# Designing a minibinder against a HIT domain-containing protein

An exposed leucine on a helix of the target, a HIT domain-containing protein, sits where the second and third helices of a 94-residue minibinder come together against it. All structures and binding effects described here are computed, not measured.

Target sequence: MDCVFCREDGGEVLWKDDAVRVVLATTETDYPGFCRVIWHAHVAEFSDLDEAERAHLMRIVYAVEKAVRRVMQPTKVNLASLGNQVPHVHWHVIPRFSNDAHYPQPIWAPRQRSVSDALLRLRAAQATLLHNAVHEEIEQAVSGGRA

Starting binder: GKEKYVKELKKILKKFNISEEHQKAMLRIFKIFYDEVQKIKKEGKDDADEKIKKLFEKTFGVFQDLAKFFFGGKNLDDMKEMLKEIKKLLKKVL

Here is the predicted structure of the unmutated complex.
């Protein structure tokens, strides 16, 4: 199986456990702070996971969304599974701004506007704080479920 | 040059007990701002003032976002005072 998420991390690893990893999608240069939550094992559909695995995955997605909101202060966060190109369970967590390249369209639609390189670099510098924020939110999400 | 403003920002951030990790991010943002202002001035085009104004607004917005994150809804008076000092510093670059 020639699956990119089986061969490679899929980005800069921010956090991982035995089942799932959170990566910063550094190749998505239009969207600083764009994260993916990637199931480690090659599983094609969300419904192929068992109930505990689905609950765990979505708990991590939830924690990542909270981290992205706090750090990036976006207009909106987009959550999307999709998977036509890479049929391996993963979730996109995308900070969206009203002045981003595609707003209000999905990031896979035609571009709506140019975004200055300076703004993208400022947002990328902002995104360097996601590593610790993601750890904090996941730790809280796991503790809150336990406590 | 740039180094005197970097030192001034470090003093502000230390005054408000911003962690070293958080200071590093804010210093990186400031350096981007400084370099872009110098680039716009060097180009010397008729729209330089408008470009600098937009850059200032975007840069200060990012500092506001980070301050909200750092303070987490606590010590709002300190956060506002820190942002006031940062705004003054950014204006000195102009």
């Amino acid at each position: 199986m020639d699956c990119v998420f089986c061969r490679e991390d899929g980005g800069e690893v921010l956090w991982k456990d035995d089942a799932v990893r959170v990566v910063l999608a550094t190749t998505e240069t239009d969207y600083p702070g764009f994260c993916r939550v990637i199931w480690h094992a090659h599983v094609a559909e969300f419904s192929d996971l068992d109930e505990a695995e689905r609950a765990h995955l979505m708990r991590i997605v939830y924690a990542v969304e909270k981290a992205v909101r706090r750090v990036m202060q976006p207009t909106k966060v987009n959550l999307a599974s999709l998977g036509n190109q890479v049929p391996h369970v993963h979730w996109h967590v995308i900070p969206r701004f009203s002045n981003d390249a595609h707003y209000p369209q999905p990031i896979w639609a035609p571009r709506q506007r140019s975004v200055s390189d300076a703004l993208l670099r400022l947002r990328a510098a902002q995104a360097t704080l996601l590593h610790n924020a993601v750890h904090e939110e996941i730790e809280q999400a796991v503790s809150g479920g336990r406590a | 040059g740039k180094e005197k403003y970097v030192k001034e920002l470090k003093k502000i951030l230390k005054k408000f007990n911003i962690s070293e990790e958080h200071q590093k991010a804010m210093l990186r943002i400031f350096k981007i701002f400084y370099d872009e202002v110098q680039k716009i001035k060097k180009e010397g085009k008729d729209d330089a003032d408008e470009k600098i104004k937009k850059l200032f607004e975007k840069t200060f917005g990012v500092f506001q976002d980070l301050a909200k994150f750092f303070f987490g809804g606590k010590n709002l008076d300190d956060m506002k005072e820190m942002l006031k000092e940062i705004k003054k510093l950014l204006k000195k670059v102009l």

Substitutions are always in the binder. Each candidate is made from the reference, the best design so far, and compared with it.

## Candidate 1

Problem: Glutamate 21 touches target Leu129 and hydrogen-bonds to Asn132, while phenylalanine 69 rests against target Arg70, Val71, Leu129 and Ala133. What follows from changing glutamate 21 to methionine and phenylalanine 69 to lysine?

Solution: Computed binding goes down, and the start remains the reference. No reliable bound arrangement emerges. Losing the hydrogen bond or placing a positive charge near target Arg70 could be responsible.

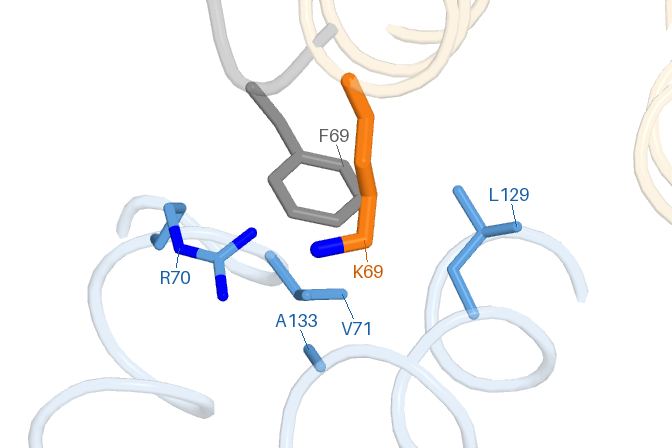
Phenylalanine 69 to lysine beside target Arg70, Val71, Leu129 and Ala133, with the old side chain gray, the new one orange and target residues blue. Here and below, any dashes link polar atoms that lie close in one sampled model; some don't hold up in repeat predictions, and the text doesn't count them.

## Candidate 2

Problem: What if that same ring, lying against target Arg70, Val71, Leu129 and Ala133, is replaced by changing phenylalanine 69 to glutamate alone?

Solution: The candidate scores about level with the reference, which stays. The glutamate touches target Val71 and forms a salt bridge with Arg70. This may offset its lost contacts with Leu129 and Ala133 and its closeness to the target's negative Glu136.

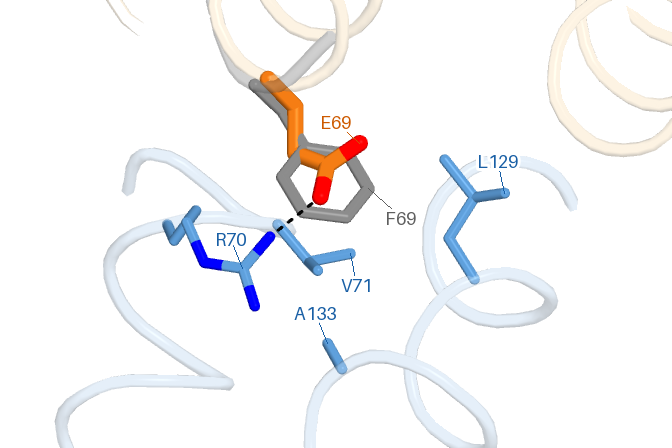
Phenylalanine 69 to glutamate, with target Arg70, Val71, Leu129 and Ala133.

## Candidate 3

Problem: Isoleucine 29, on helix 2, meets target Leu122 and Ala125; glycine 61, on helix 3, has no steady target contact. How does changing isoleucine 29 to valine and glycine 61 to glutamate fare?

Solution: A predicted gain makes this the reference. The valine touches only target Leu122, and the glutamate finds no lasting partner, so contacts do not explain the result. Replacing flexible glycine may steady the helix, but neither substitution is tested alone.

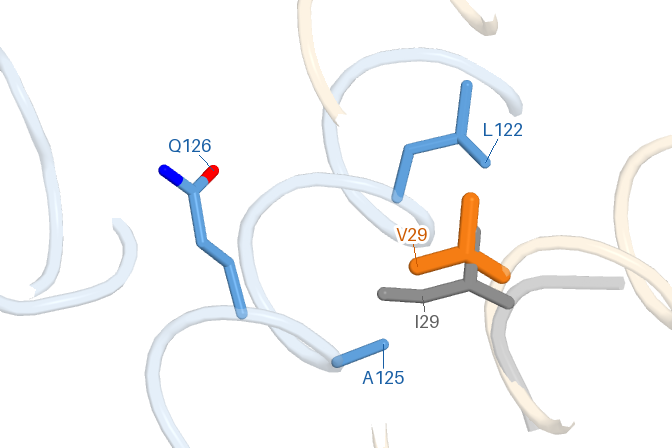
Isoleucine 29 to valine, with target Leu122, Ala125 and Gln126.

## Candidate 4

Problem: Lysine 58, on helix 3, lies against target Leu119. What does changing lysine 58 to tyrosine do?

Solution: Computed binding goes up sharply, and the substitution is kept. Tyrosine still meets target Leu119, and binder Val62 now reaches target Leu122. The benefit may come from closer packing, or from removing a positive charge beside an arginine-rich target helix, more than from the ring itself.

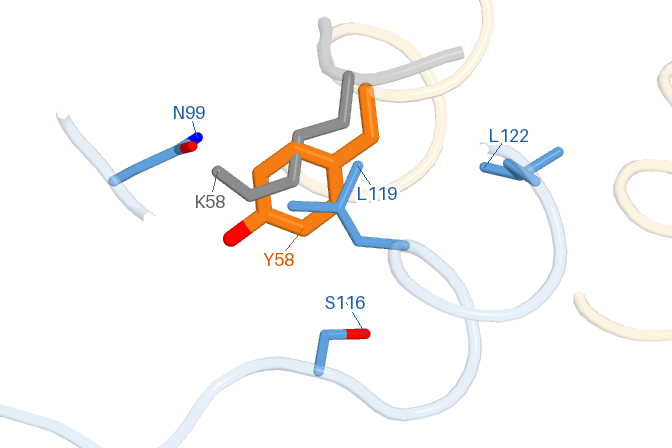
Lysine 58 to tyrosine, with target Asn99, Ser116, Leu119 and Leu122.

## Candidate 5

Problem: Arginine 28 touches target Ala125 and hydrogen-bonds to Thr128. Does changing arginine 28 to tyrosine matter?

Solution: Predicted binding hardly moves, so arginine stays. The ring lies against both target residues, perhaps making up for the lost hydrogen bond, if that bond contributes much.

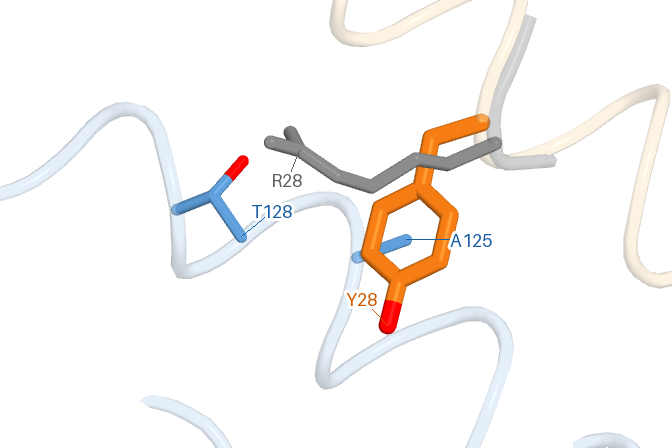
Arginine 28 to tyrosine, with target Ala125 and Thr128.

## Candidate 6

Problem: This candidate changes isoleucine 40 to lysine, glutamate 61 to lysine, aspartate 65 to asparagine and phenylalanine 69 to tyrosine. Beforehand, the isoleucine has no steady target contact, the glutamate grazes target Asn99 and Arg123, the aspartate meets Gln73, and the phenylalanine meets Arg70, Val71 and Leu129. What happens?

Solution: The predicted loss is large, and nothing is kept. The asparagine retains target Gln73, the new tyrosine adds Ala133, and neither lysine engages the target. Binder Tyr58 gains target Leu122 and a hydrogen bond to Arg123, while binder Val62 loses Leu122. These contacts give no clear explanation, though added positive charge may suit this arginine-rich site poorly.

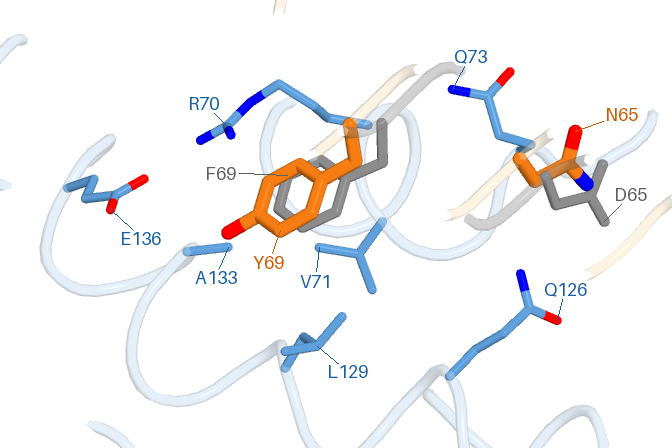
Phenylalanine 69 to tyrosine and aspartate 65 to asparagine, with target Arg70, Val71, Gln73 and Leu129.

## Candidate 7

Problem: Along helix 2, glutamate 21 meets target Leu129 and Asn132, alanine 25 meets Leu129, and valine 29 meets Leu122. Glutamate 36 touches target Ala118 and forms a salt bridge with Arg121. What comes of changing glutamate 21 to histidine, alanine 25 to leucine, valine 29 to lysine and glutamate 36 to tryptophan?

Solution: This candidate scores far below the reference and is dropped. Its placement on the target is uncertain. Plausible causes include losing the salt bridge and pressing a charged lysine against target Leu122.

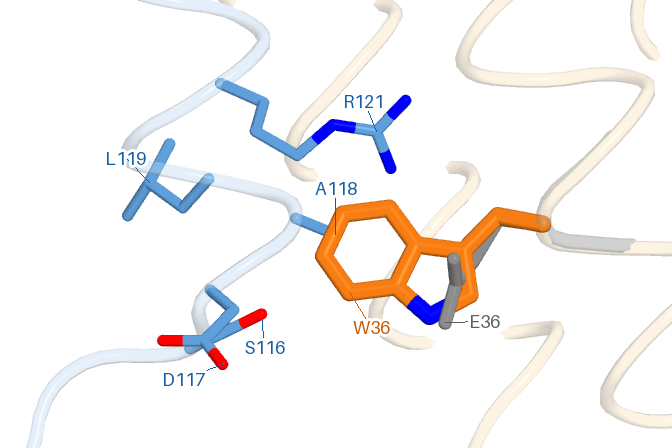
Glutamate 36 to tryptophan, overlaid on the earlier design's pose, with target Ala118 and Arg121.

## Candidate 8

Problem: Histidine 22 grazes target Leu129, and valine 62 sits against target Leu122 and Gln126. What is the effect of changing histidine 22 to phenylalanine and valine 62 to threonine?

Solution: Computed binding goes down steeply, so the reference stands. The phenylalanine settles against target Leu129, but the threonine loses Leu122. Binder Asp65 gains a hydrogen bond to target Gln126, while binder Lys68 and Phe70 lose target Gln73 and Leu129, respectively. The bulky ring and polar threonine may together disturb the packing; their effects cannot be separated here.

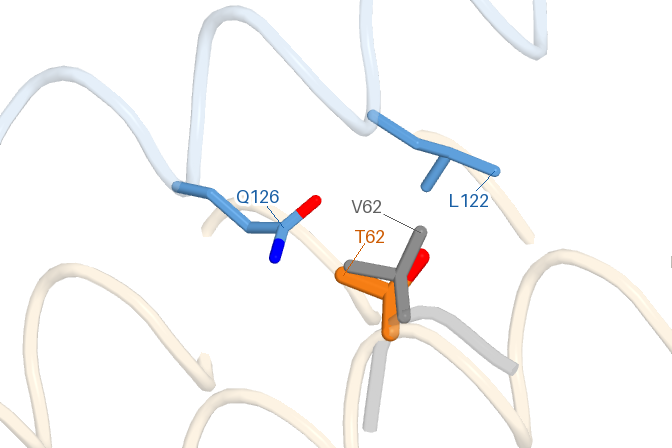
Valine 62 to threonine, with target Leu122 and Gln126.

## Candidate 9

Problem: Starting again from that glancing contact with target Leu129, what does changing histidine 22 to leucine do?

Solution: There is no clear predicted change, and histidine stays. The leucine contacts target Leu129 while binder Phe70 loses it, suggesting that one nonpolar contact replaces another.

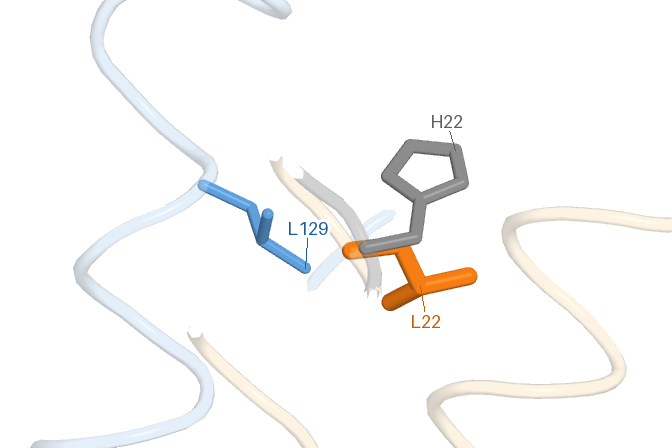
Histidine 22 to leucine, with target Leu129.

## Candidate 10

Problem: Isoleucine 32 rests against target Arg121 and Leu122. How does changing isoleucine 32 to tryptophan compare?

Solution: It brings a large predicted loss and is discarded. No dependable complex is modelled, possibly because the large ring cannot fit between the helices.

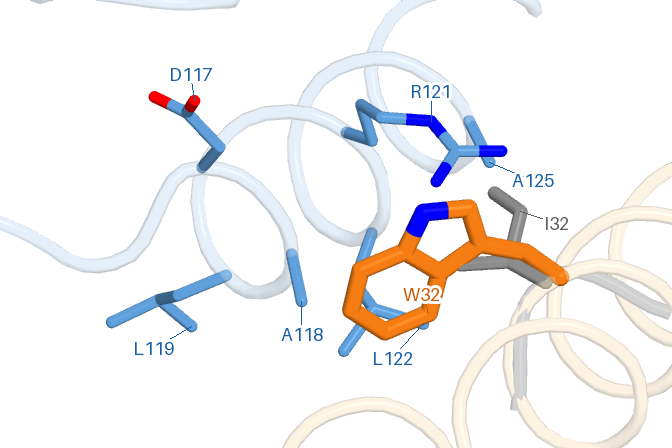
Isoleucine 32 to tryptophan, overlaid on the earlier design's pose, with target Ala118, Arg121, Leu122 and Ala125.

## Candidate 11

Problem: Valine 6 has no steady target contact, alanine 25 meets target Leu129, valine 62 meets Leu122 and Gln126, and phenylalanine 69 meets Arg70, Val71 and Leu129. What results from changing valine 6 to isoleucine, alanine 25 to valine, valine 62 to threonine and phenylalanine 69 to tyrosine?

Solution: The candidate roughly ties with the reference and is not adopted. The new valine keeps target Leu129, the threonine again loses Leu122, and the tyrosine adds Ala133. Threonine is thus tolerated in this combination, perhaps because other substitutions compensate.

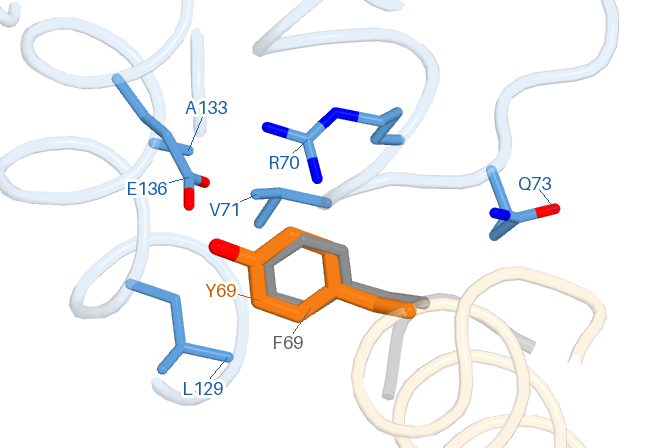
Phenylalanine 69 to tyrosine, with target Arg70, Val71, Leu129 and Ala133.

## Candidate 12

Problem: Aspartate 65 touches target Gln73, a helical turn from where phenylalanine 69 meets target Arg70, Val71 and Leu129. What about changing aspartate 65 to glycine and phenylalanine 69 to tyrosine?

Solution: The pair scores above the reference and is carried forward. Glycine only brushes target Gln73 and Gln126, and tyrosine keeps the ring's partners. The contacts leave the gain unexplained, although removing aspartate may reduce the cost of shielding a charge from water.

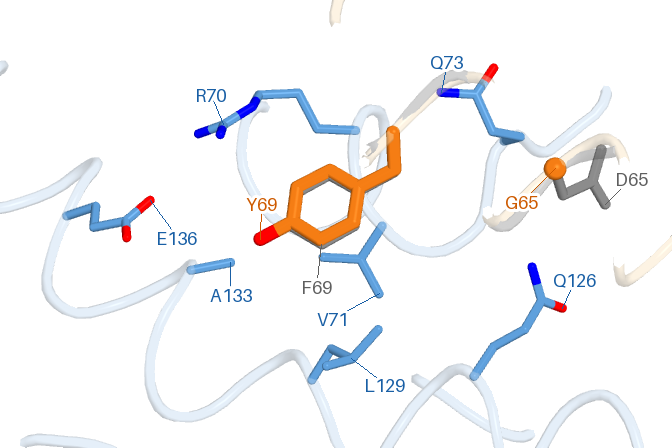
Phenylalanine 69 to tyrosine and aspartate 65 to glycine, with target Arg70, Val71, Gln73, Gln126 and Leu129.

## Candidate 13

Problem: Arginine 28 contacts target Ala125 and Thr128, tyrosine 58 meets Leu119, phenylalanine 70 meets Leu129, and glutamate 85 has no steady target contact. What follows from changing arginine 28 to alanine, tyrosine 58 to aspartate, phenylalanine 70 to alanine and glutamate 85 to glutamine?

Solution: Computed binding goes up, giving a new reference. The aspartate keeps target Leu119, binder Ala28 only skims target Ala125, and binder Ala70 and Gln85 make no steady contact. Shrinking contacts do not explain the gain; a more negative binder face may better complement the target's arginines.

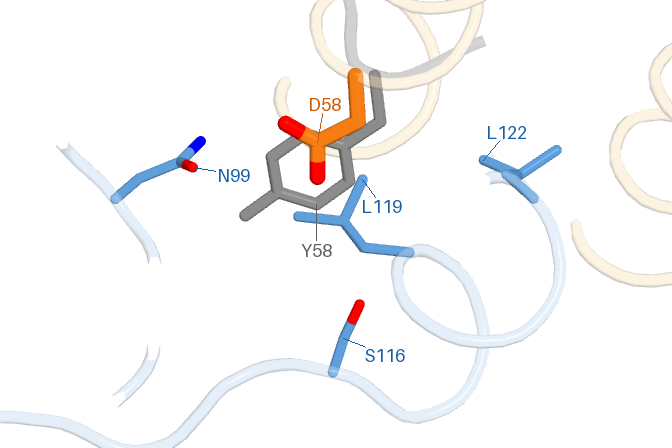
Tyrosine 58 to aspartate, with target Asn99, Ser116, Leu119 and Leu122.

## Candidate 14

Problem: Isoleucine 32 still lies against target Arg121 and Leu122. What does changing isoleucine 32 to leucine bring?

Solution: Computed binding holds about steady, and isoleucine stays. Leucine keeps both contacts, probably because it is similarly sized and equally nonpolar.

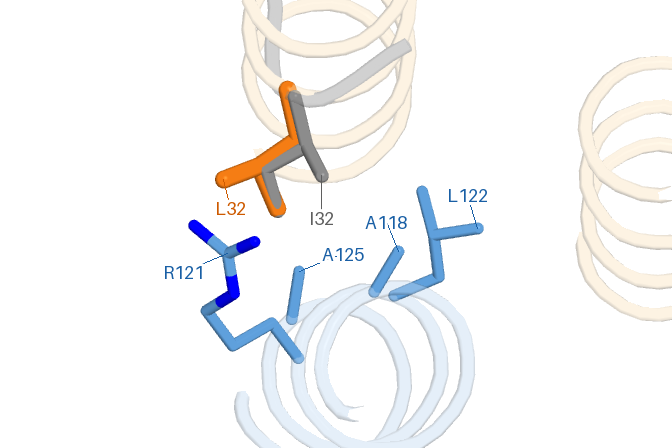
Isoleucine 32 to leucine, with target Ala118, Arg121, Leu122 and Ala125.

## Candidate 15

Problem: Valine 29 meets target Leu122, isoleucine 32 meets Arg121 and Leu122, threonine 59 grazes Leu122, and glycine 65 brushes Val71, Gln73 and Gln126. How does changing valine 29 to isoleucine, isoleucine 32 to serine, threonine 59 to phenylalanine and glycine 65 to asparagine fare?

Solution: It scores far below the reference and is set aside. The new isoleucine adds target Ala125, the phenylalanine meets Leu122 and the asparagine meets Gln73, but the serine scarcely reaches Arg121 or Leu122. Lost packing at binder position 32 is a plausible cause, though it is not isolated.

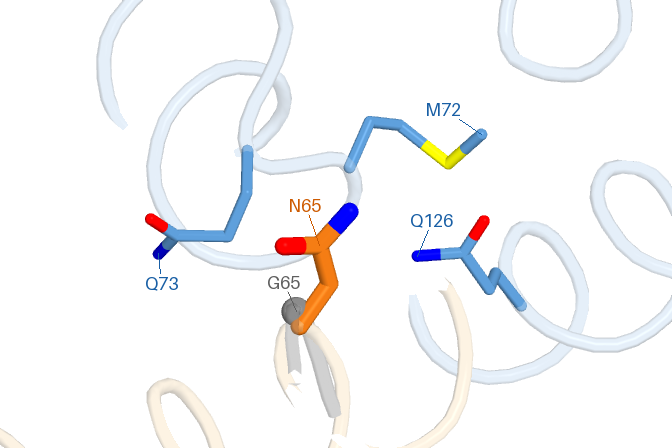
Glycine 65 to asparagine, with target Met72, Gln73 and Gln126.

## What the target wants

Candidate 13 is the best design overall, scoring far above the start with a confidently predicted interface. It carries Ala28, Val29, Asp58, Glu61, Gly65, Tyr69, Ala70 and Gln85.

Final binder: GKEKYVKELKKILKKFNISEEHQKAMLAVFKIFYDEVQKIKKEGKDDADEKIKKLFEDTFEVFQGLAKYAFGGKNLDDMKEMLKQIKKLLKKVL

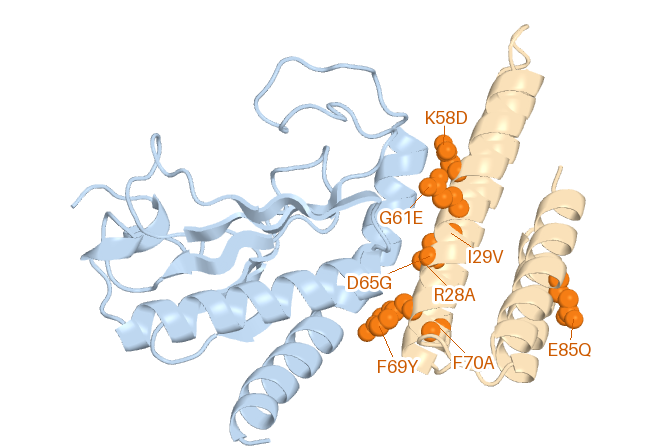
The final complex, with the target pale blue, the binder pale orange and side chains that differ from the start as orange spheres.

The predictions favor modest nonpolar side chains along the target helix: binder Ala25 against target Leu129, binder Val29, Ile32 and Val62 around target Leu122, and binder Leu66 against target Gln126. Leucine serves about equally at position 32. Binder Tyr69 covers target Arg70, Val71 and Leu129, although a ring there does not appear essential.

Around this core, the favored design places acidic residues: binder Glu21 hydrogen-bonds to target Asn132, binder Glu36 pairs with target Arg121, and binder Asp58 sits beside target Leu119. Large side chains at binder positions 28, 65 and 70 appear dispensable.

The predictions most clearly disfavor tryptophan at binder position 32 and lysine at 58. Combined substitutions also caution, less directly, against serine at 32 and new lysines near the interface.